Scientist: The target is a cupin type-2 domain-containing protein: MREALGPRGEECVVNPIDLAEAAAELPLAWNSRALARVGEASVKVLRMDDLPLSAECHEVDEALLVLDGRLELEVDGAPLTVRAGELCVVAAGAVHAVRPGSRGTLVIVEAAEG

The starting binder is a nanobody: QVQLVESGGGLVQPGGSLRLSCAASGFDFEDNGGYAMGWFRQAPGQGLEAVAAIDLELGYTYYADSVKGRFTISRDNSKNTLYLQMNSLRAEDTAVYYCAAWRISLSSSYDPEEYWGQGTLVTVSS

Predicted structure:
């Protein structure tokens, strides 16, 4: 969904966004906010917390960038900790879950939904 | 349509207890395992603070540090109701308490779904 008046019809975001502050202002953990669209990709931020997430599988690749804290991921049954400054790409179709113990700010880049 | 209705607020002395309830309609806890529910509060002039949450599929819980050991979140799926037991209440717990339900996901590929109650006031005062 384009918000306003860039070349692609979206609101032009020219000011830097403080990602950690944006995440901290979200009242709901694991509930992302779209910040920008770059081509067909949406850039989203979310706040992580200690709650686990049950296994999911999606039709698109998603890049998971941990800005601060850590993400306790599980991909195809194998545990994986993604630490601050690290990027993990979960391929379309891969079964992934979140184990307890995550914290911090997660940036997500994925194809915009349909 | 989803409705969340809080009840159980009121005036209580410091050290006292209250139990908040959040009755859900149009949203069955057993059918919505991809969701969390929780309690949030807003004191006058302050932002919204997460108090406690529960994952509806696995039952894992979260508590803010300020309430650990004093508050307990729970639910009764047969009554479609979420609870917050608040013990050892302090003046700083005074706030409007809101119940919320929201979809939790690593990659929120769908429209975000979140539902909020209207709030119930808790006043802790001697």
């Amino acid at each position: 969904m384009r918000e306003a008046l860039g070349p692609r019809g979206e609101e032009c975001v020219v000011n830097p966004i403080d990602l950690a502050e944006a995440a901290a202002e979200l009242p709901l953990a694991w509930n992302s906010r779209a910040l920008a669209r770059v081509g067909e990709a949406s850039v989203k931020v979310l706040r992580m917390d200690d709650l686990p997430l049950s296994a999911e599988c999606h039709e698109v690749d998603e890049a998971l960038l941990v800005l601060d804290g850590r993400l306790e991921l599980e991909v195809d049954g194998a545990p994986l900790t993604v630490r601050a400054g690290e990027l993990c790409v979960v391929a379309a179709g891969a079964v992934h879950a979140v184990r307890p113990g995550s914290r911090g700010t997660l940036v997500i880049v994925e194809a915009a939904e349909g | 349509q989803v409705q969340l209705v809080e009840s159980g607020g009121g005036l209580v002395q410091p050290g006292g207890s209250l139990r908040l309830s959040c009755a859900a309609s149009g949203f069955d806890f057993e059918d919505n395992g991809g969701y969390a529910m929780g309690w949030f509060r807003q004191a006058p002039g302050q932002g919204l603070e997460a108090v406690a949450a529960i994952d509806l599929e696995l039952g894992y819980t979260y508590y803010a540090d300020s309430v650990k050991g004093r508050f307990t979140i729970s639910r009764d799926n047969s009554k479609n109701t979420l609870y917050l037991q608040m013990n050892s209440l302090r003046a700083e717990d005074t706030a409007v308490y809101y119940c919320a339900a929201w979809r939790i996901s690593l990659s929120s590929s769908y429209d975000p779904e979140e539902y909020w109650g209207q709030g119930t006031l808790v006043t802790v005062s001697s």

Numbering runs sequentially along each chain, without an antibody scheme. How does the binder sit?

Colleague: All structures and outcomes here are computed predictions, with nothing measured at the bench. In CDR3, the binder's I104 and L106 lie against target W30, while S105 hydrogen-bonds to W30's backbone and to target E56. Binder F40, W102, E114 and W116 gather around target L28. In CDR2, Y60 and Y62 cover target P52 and L51. Each mutant is built on and compared with the best design so far, the template.

Scientist: Binder E114 rests against target L28. What does E114→I do?

Colleague: It comes out far behind in the prediction, with no reliable pose to read contacts from. A branched hydrophobe may be a poor replacement for a flexible side chain with a polar tip.

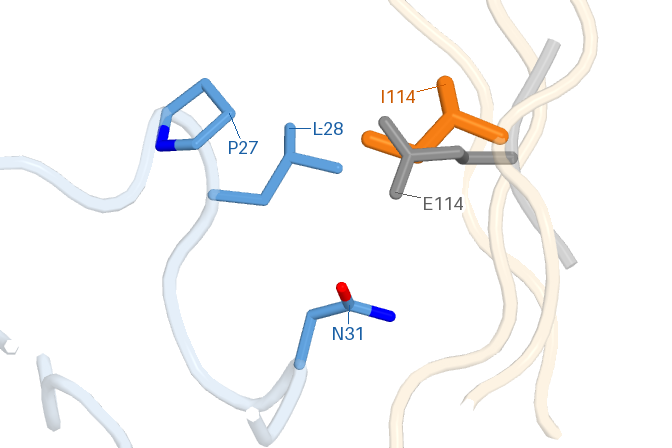
E114→I near target P27, L28 and N31, with the old side chain gray, the new one orange and target residues blue. Each close-up shows one of several predicted models, with close polar atoms joined by dashes; the text follows the consensus of the predictions, so the two can differ.

Scientist: And S107→K, where the CDR3 serine touches target H58?

Colleague: That is predicted to be beneficial, and the mutant becomes the template. Lysine still lies against H58. Its charge might suit the target's nearby glutamates, though no salt bridge appears.

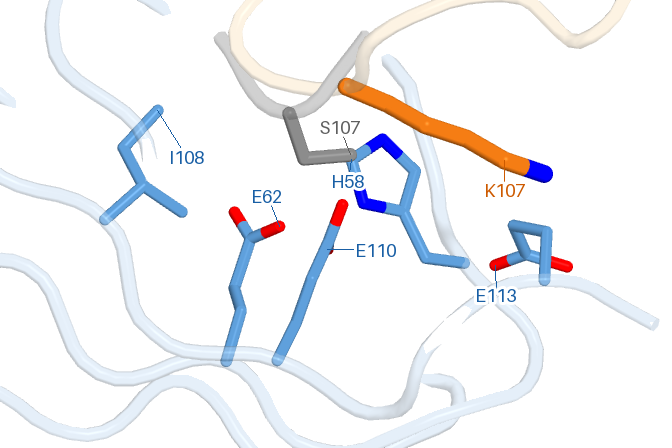
S107→K with target H58, E62, I108 and E110.

Scientist: Binder I104 nestles against target W30 and L53. What about I104→F?

Colleague: The substitution is predicted to be strongly deleterious, and the binder can no longer be placed with confidence. The aromatic ring is probably too large for that space.

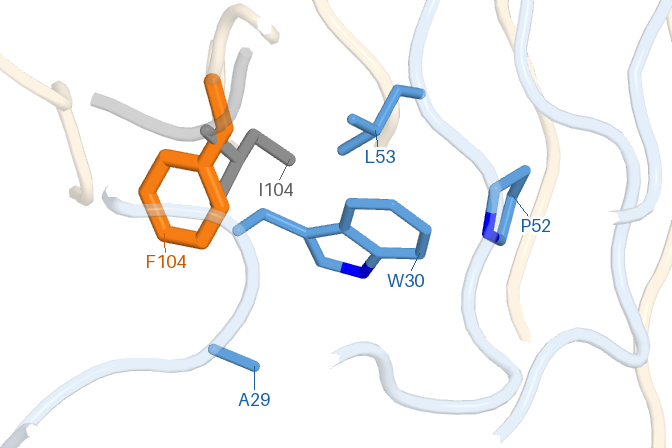
I104→F with target A29, W30, P52 and L53.

Scientist: What about I104→S, against the same pair?

Colleague: It falls far behind in the prediction, so isoleucine stays. Serine only grazes target W30, L53 and E56, which suggests it has too little bulk to cover this hydrophobic patch.

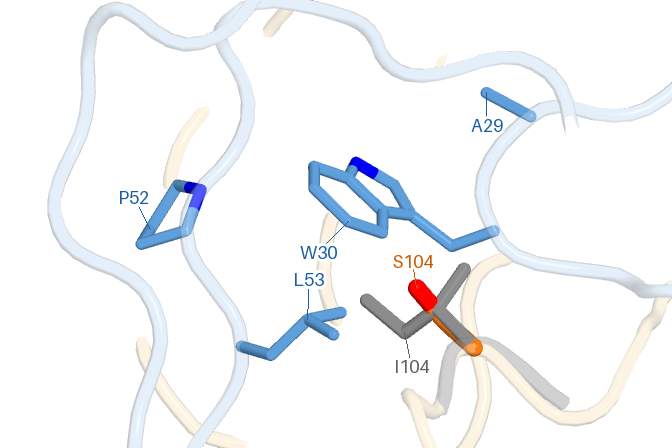
I104→S with target A29, W30, P52 and L53.

Scientist: In CDR2, D55 sits against target P52. How does D55→I fare?

Colleague: The prediction puts it far behind the template and offers no dependable pose. Perhaps a bulky, branched side chain cannot fit where the loop meets the proline.

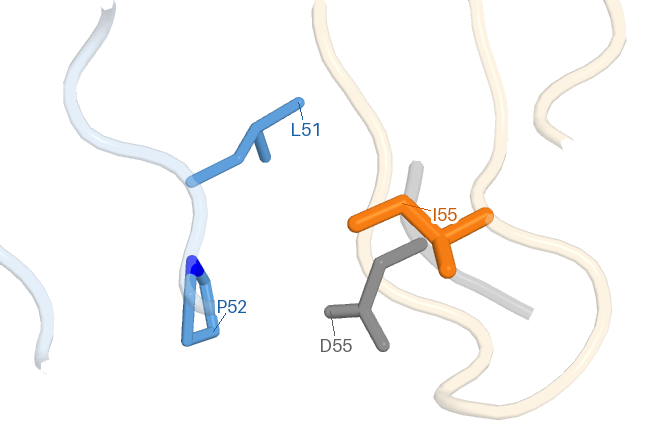
D55→I beside target L51 and P52.

Scientist: The binder's L106, in CDR3, contacts target W30, L53 and V98 in this template. What happens with L106→V?

Colleague: It is predicted to be highly deleterious, leaving the binding pose uncertain. Valine is also hydrophobic, but it is shorter and branches closer to the backbone, so leucine's reach and shape probably matter.

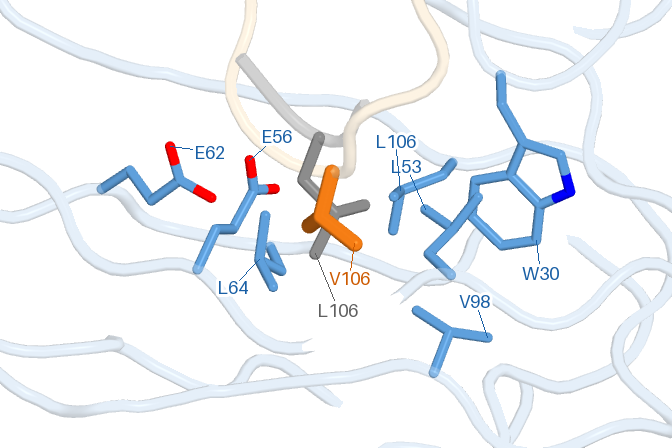
Binder L106→V among target W30, L53, L64 and V98.

Scientist: And L106→G, at those same contacts?

Colleague: That comes out far behind as well, again without a trustworthy predicted pose. Removing the side chain presumably leaves the hydrophobic site empty and loosens the loop.

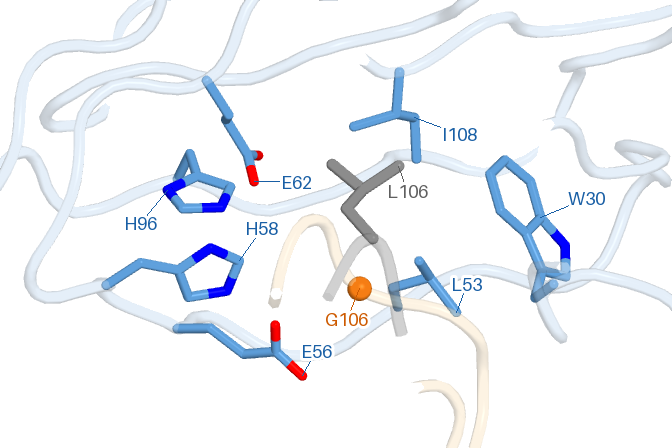
Binder L106→G laid onto the template's pose, with target W30, L53, E56 and H58.

Scientist: Binder Y110, also in CDR3, has no consistent contact with the target. What does Y110→F do?

Colleague: It is predicted to be deleterious, so tyrosine stays. Phenylalanine picks up a contact with target A34, which doesn't explain the decline. The hydroxyl may help support the loop's shape.

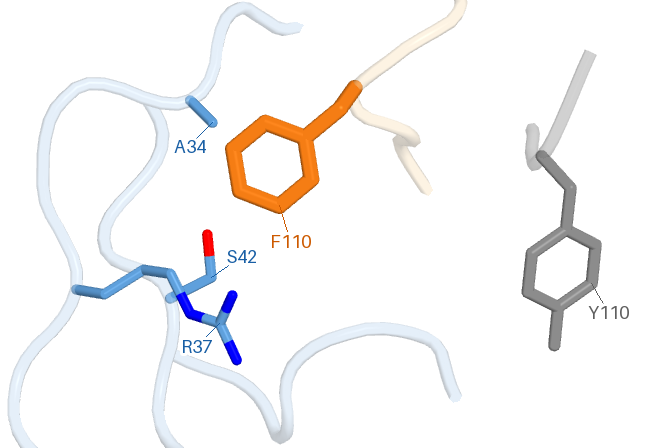
Y110→F with the old binder laid onto the new pose, near target A34, R37 and S42.

Scientist: Back at the aspartate touching target P52, what about D55→S?

Colleague: This mutant comes out ahead in the prediction and is the new template. Serine only brushes target L51 and P52, while binder L58 now settles against P52. A small polar residue may give the loop room to sit better, which would also fit the isoleucine result.

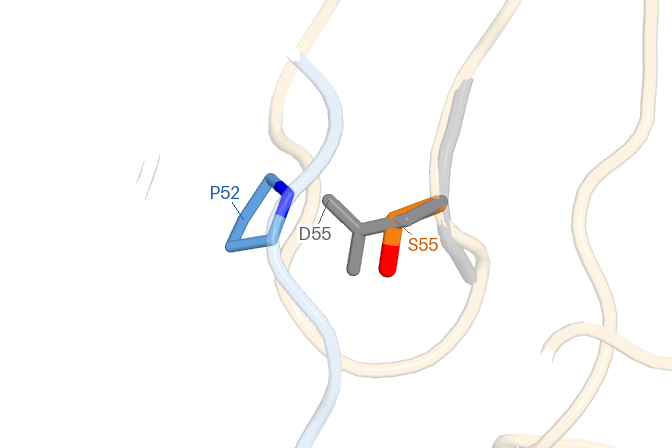
D55→S beside target P52.

Scientist: Binder K107 lies against target H58, and P112 skims target N31 and S32. How does K107→S + P112→G do in CDR3?

Colleague: The pair is predicted to be beneficial, and both are carried forward. The restored serine keeps the H58 contact, glycine has no stable partner, and the backbone of binder L106 gains a hydrogen bond to target E56. Exchanging rigid proline for glycine may let the loop relax, but neither substitution is tested alone on this template.

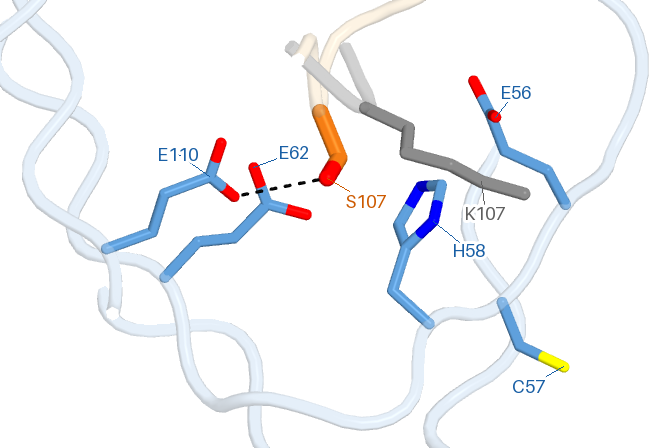
K107→S with target E56, H58, E62 and E110.

Scientist: E57 in CDR2 hydrogen-bonds to target S54. What about E57→S?

Colleague: It is predicted to be neutral, and the template keeps glutamate. Serine also bonds to S54, so a polar group seems sufficient, with or without charge.

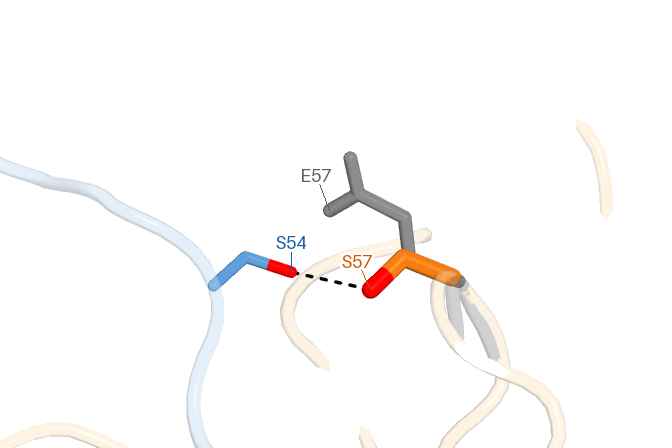
E57→S beside target S54.

Scientist: What of I104→T + E114→Q? The isoleucine touches target W30 and L53, and the glutamate target L28.

Colleague: Together they come out about level in the prediction, and neither is kept. Both new residues retain those contacts. Binder L58 also reaches target L53, and the backbone of binder R103 bonds to target N31. Threonine branches like isoleucine and glutamine has glutamate's length, so preserved shape may be the reason, although the two effects could offset each other.

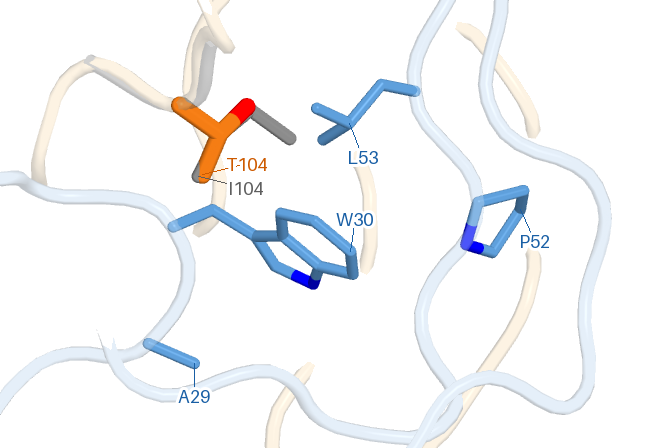
I104→T with target A29, W30, P52 and L53.

Scientist: Binder L106 now touches target W30 and V98, with its backbone bonded to target E56. What does L106→G do on this template?

Colleague: The prediction leaves it far behind. Glycine keeps the backbone bond but loses the hydrophobic contacts, and binder Y60 parts from target P100. Binder S107 gains a hydrogen bond to target H58, and binder D111 a salt bridge with target K44. These polar additions apparently cannot replace leucine's packing.

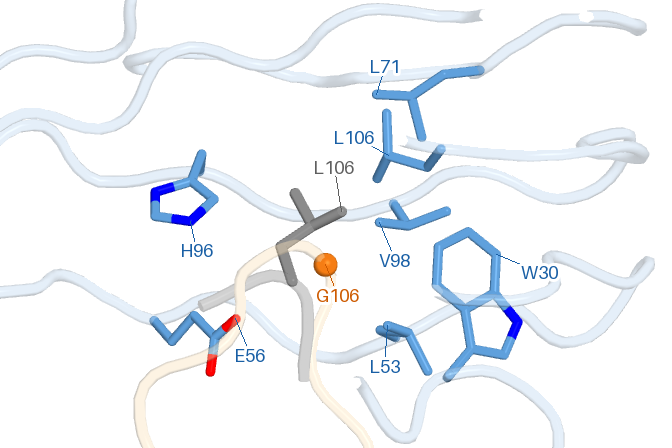
Binder L106→G with target W30, L53, E56 and V98.

Scientist: T61 in CDR2 makes only glancing contact with target L51. How about T61→P?

Colleague: Proline comes out ahead in the prediction and joins the template. It lightly touches target D50 and L51, while the backbone bond from binder L106 to target E56 disappears. Those contacts don't account for the gain; proline might stiffen CDR2 in a suitable shape.

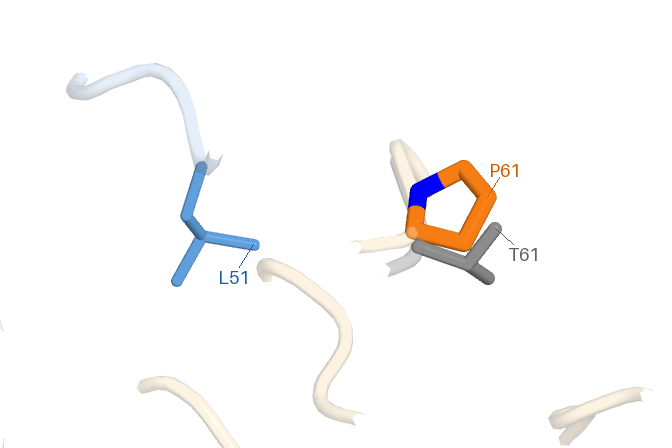
T61→P beside target L51.

Scientist: And S107→Y, where the binder's serine rests on target H58?

Colleague: It is predicted to be neutral, so serine remains. Tyrosine spreads over target E56, H58, E62 and H96, hydrogen-bonding to H96. Next door, binder S108 gains a backbone bond to target S32 but loses its packing against target K44 and its bonds to target E110. The gains and losses may cancel.

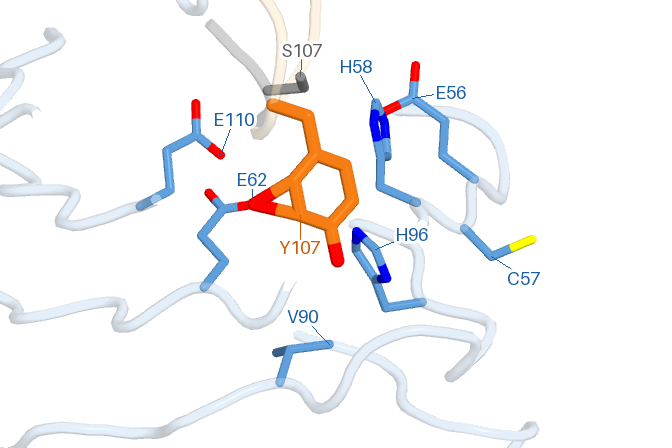
S107→Y with target E56, H58, E62, H96 and E110.

Scientist: Binder S105 pairs backbone to backbone with target W30 and hydrogen-bonds to target E56. What does S105→V do?

Colleague: It comes out behind in the prediction and is dropped. The backbone pairing survives, but the E56 bond goes, as does one between binder D111 and target S32. Valine has no hydroxyl to offer the glutamate, which is the likely cost.

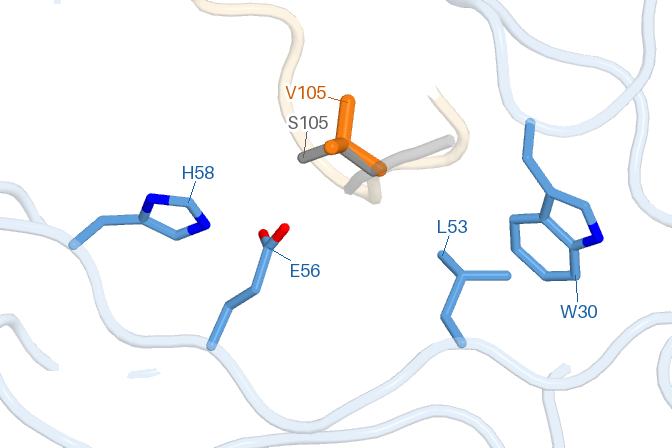
S105→V with target W30, L53, E56 and H58.

Scientist: Which design is best overall?

Colleague: The one carrying D55→S + T61→P + P112→G, with position 107 back at serine: QVQLVESGGGLVQPGGSLRLSCAASGFDFEDNGGYAMGWFRQAPGQGLEAVAAISLELGYPYYADSVKGRFTISRDNSKNTLYLQMNSLRAEDTAVYYCAAWRISLSSSYDGEEYWGQGTLVTVSS

It comes out far ahead of the start in the prediction, and its interface is modelled with confidence.

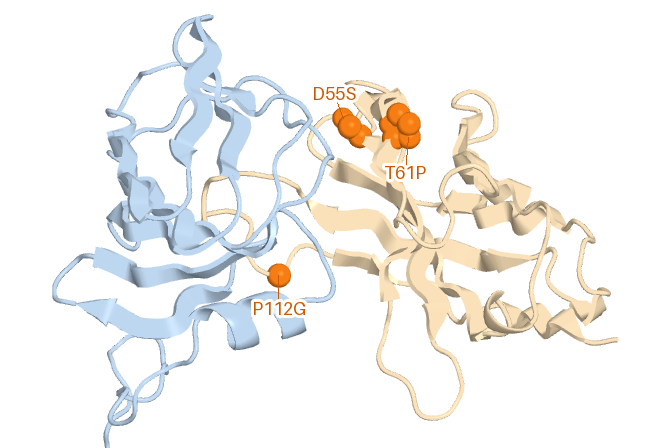
The whole final complex, with the target pale blue, the binder pale orange and the side chains that differ from the start as orange spheres.

Scientist: So what does this target want from a binder?

Colleague: The predictions favor a closely fitted CDR3 against target W30: leucine at binder position 106, a medium-sized branched residue such as isoleucine at 104, and serine at 105 to bond with target E56. Around target L28, the best design keeps its aromatic F40, W102 and W116, which go untested, and a long polar side chain seems to suit 114. Beside target L51 and P52, the predictions favor a small polar residue at binder 55 and proline at 61. Glycine at 112 is favored in combination with serine at 107, while positions 57 and 107 tolerate some variety.

They argue against shortening binder L106, placing phenylalanine or serine at 104, putting isoleucine at 55 or 114, and losing the hydroxyls of S105 and Y110. Extra contacts alone do not ensure better predicted binding, especially when existing ones are given up for them.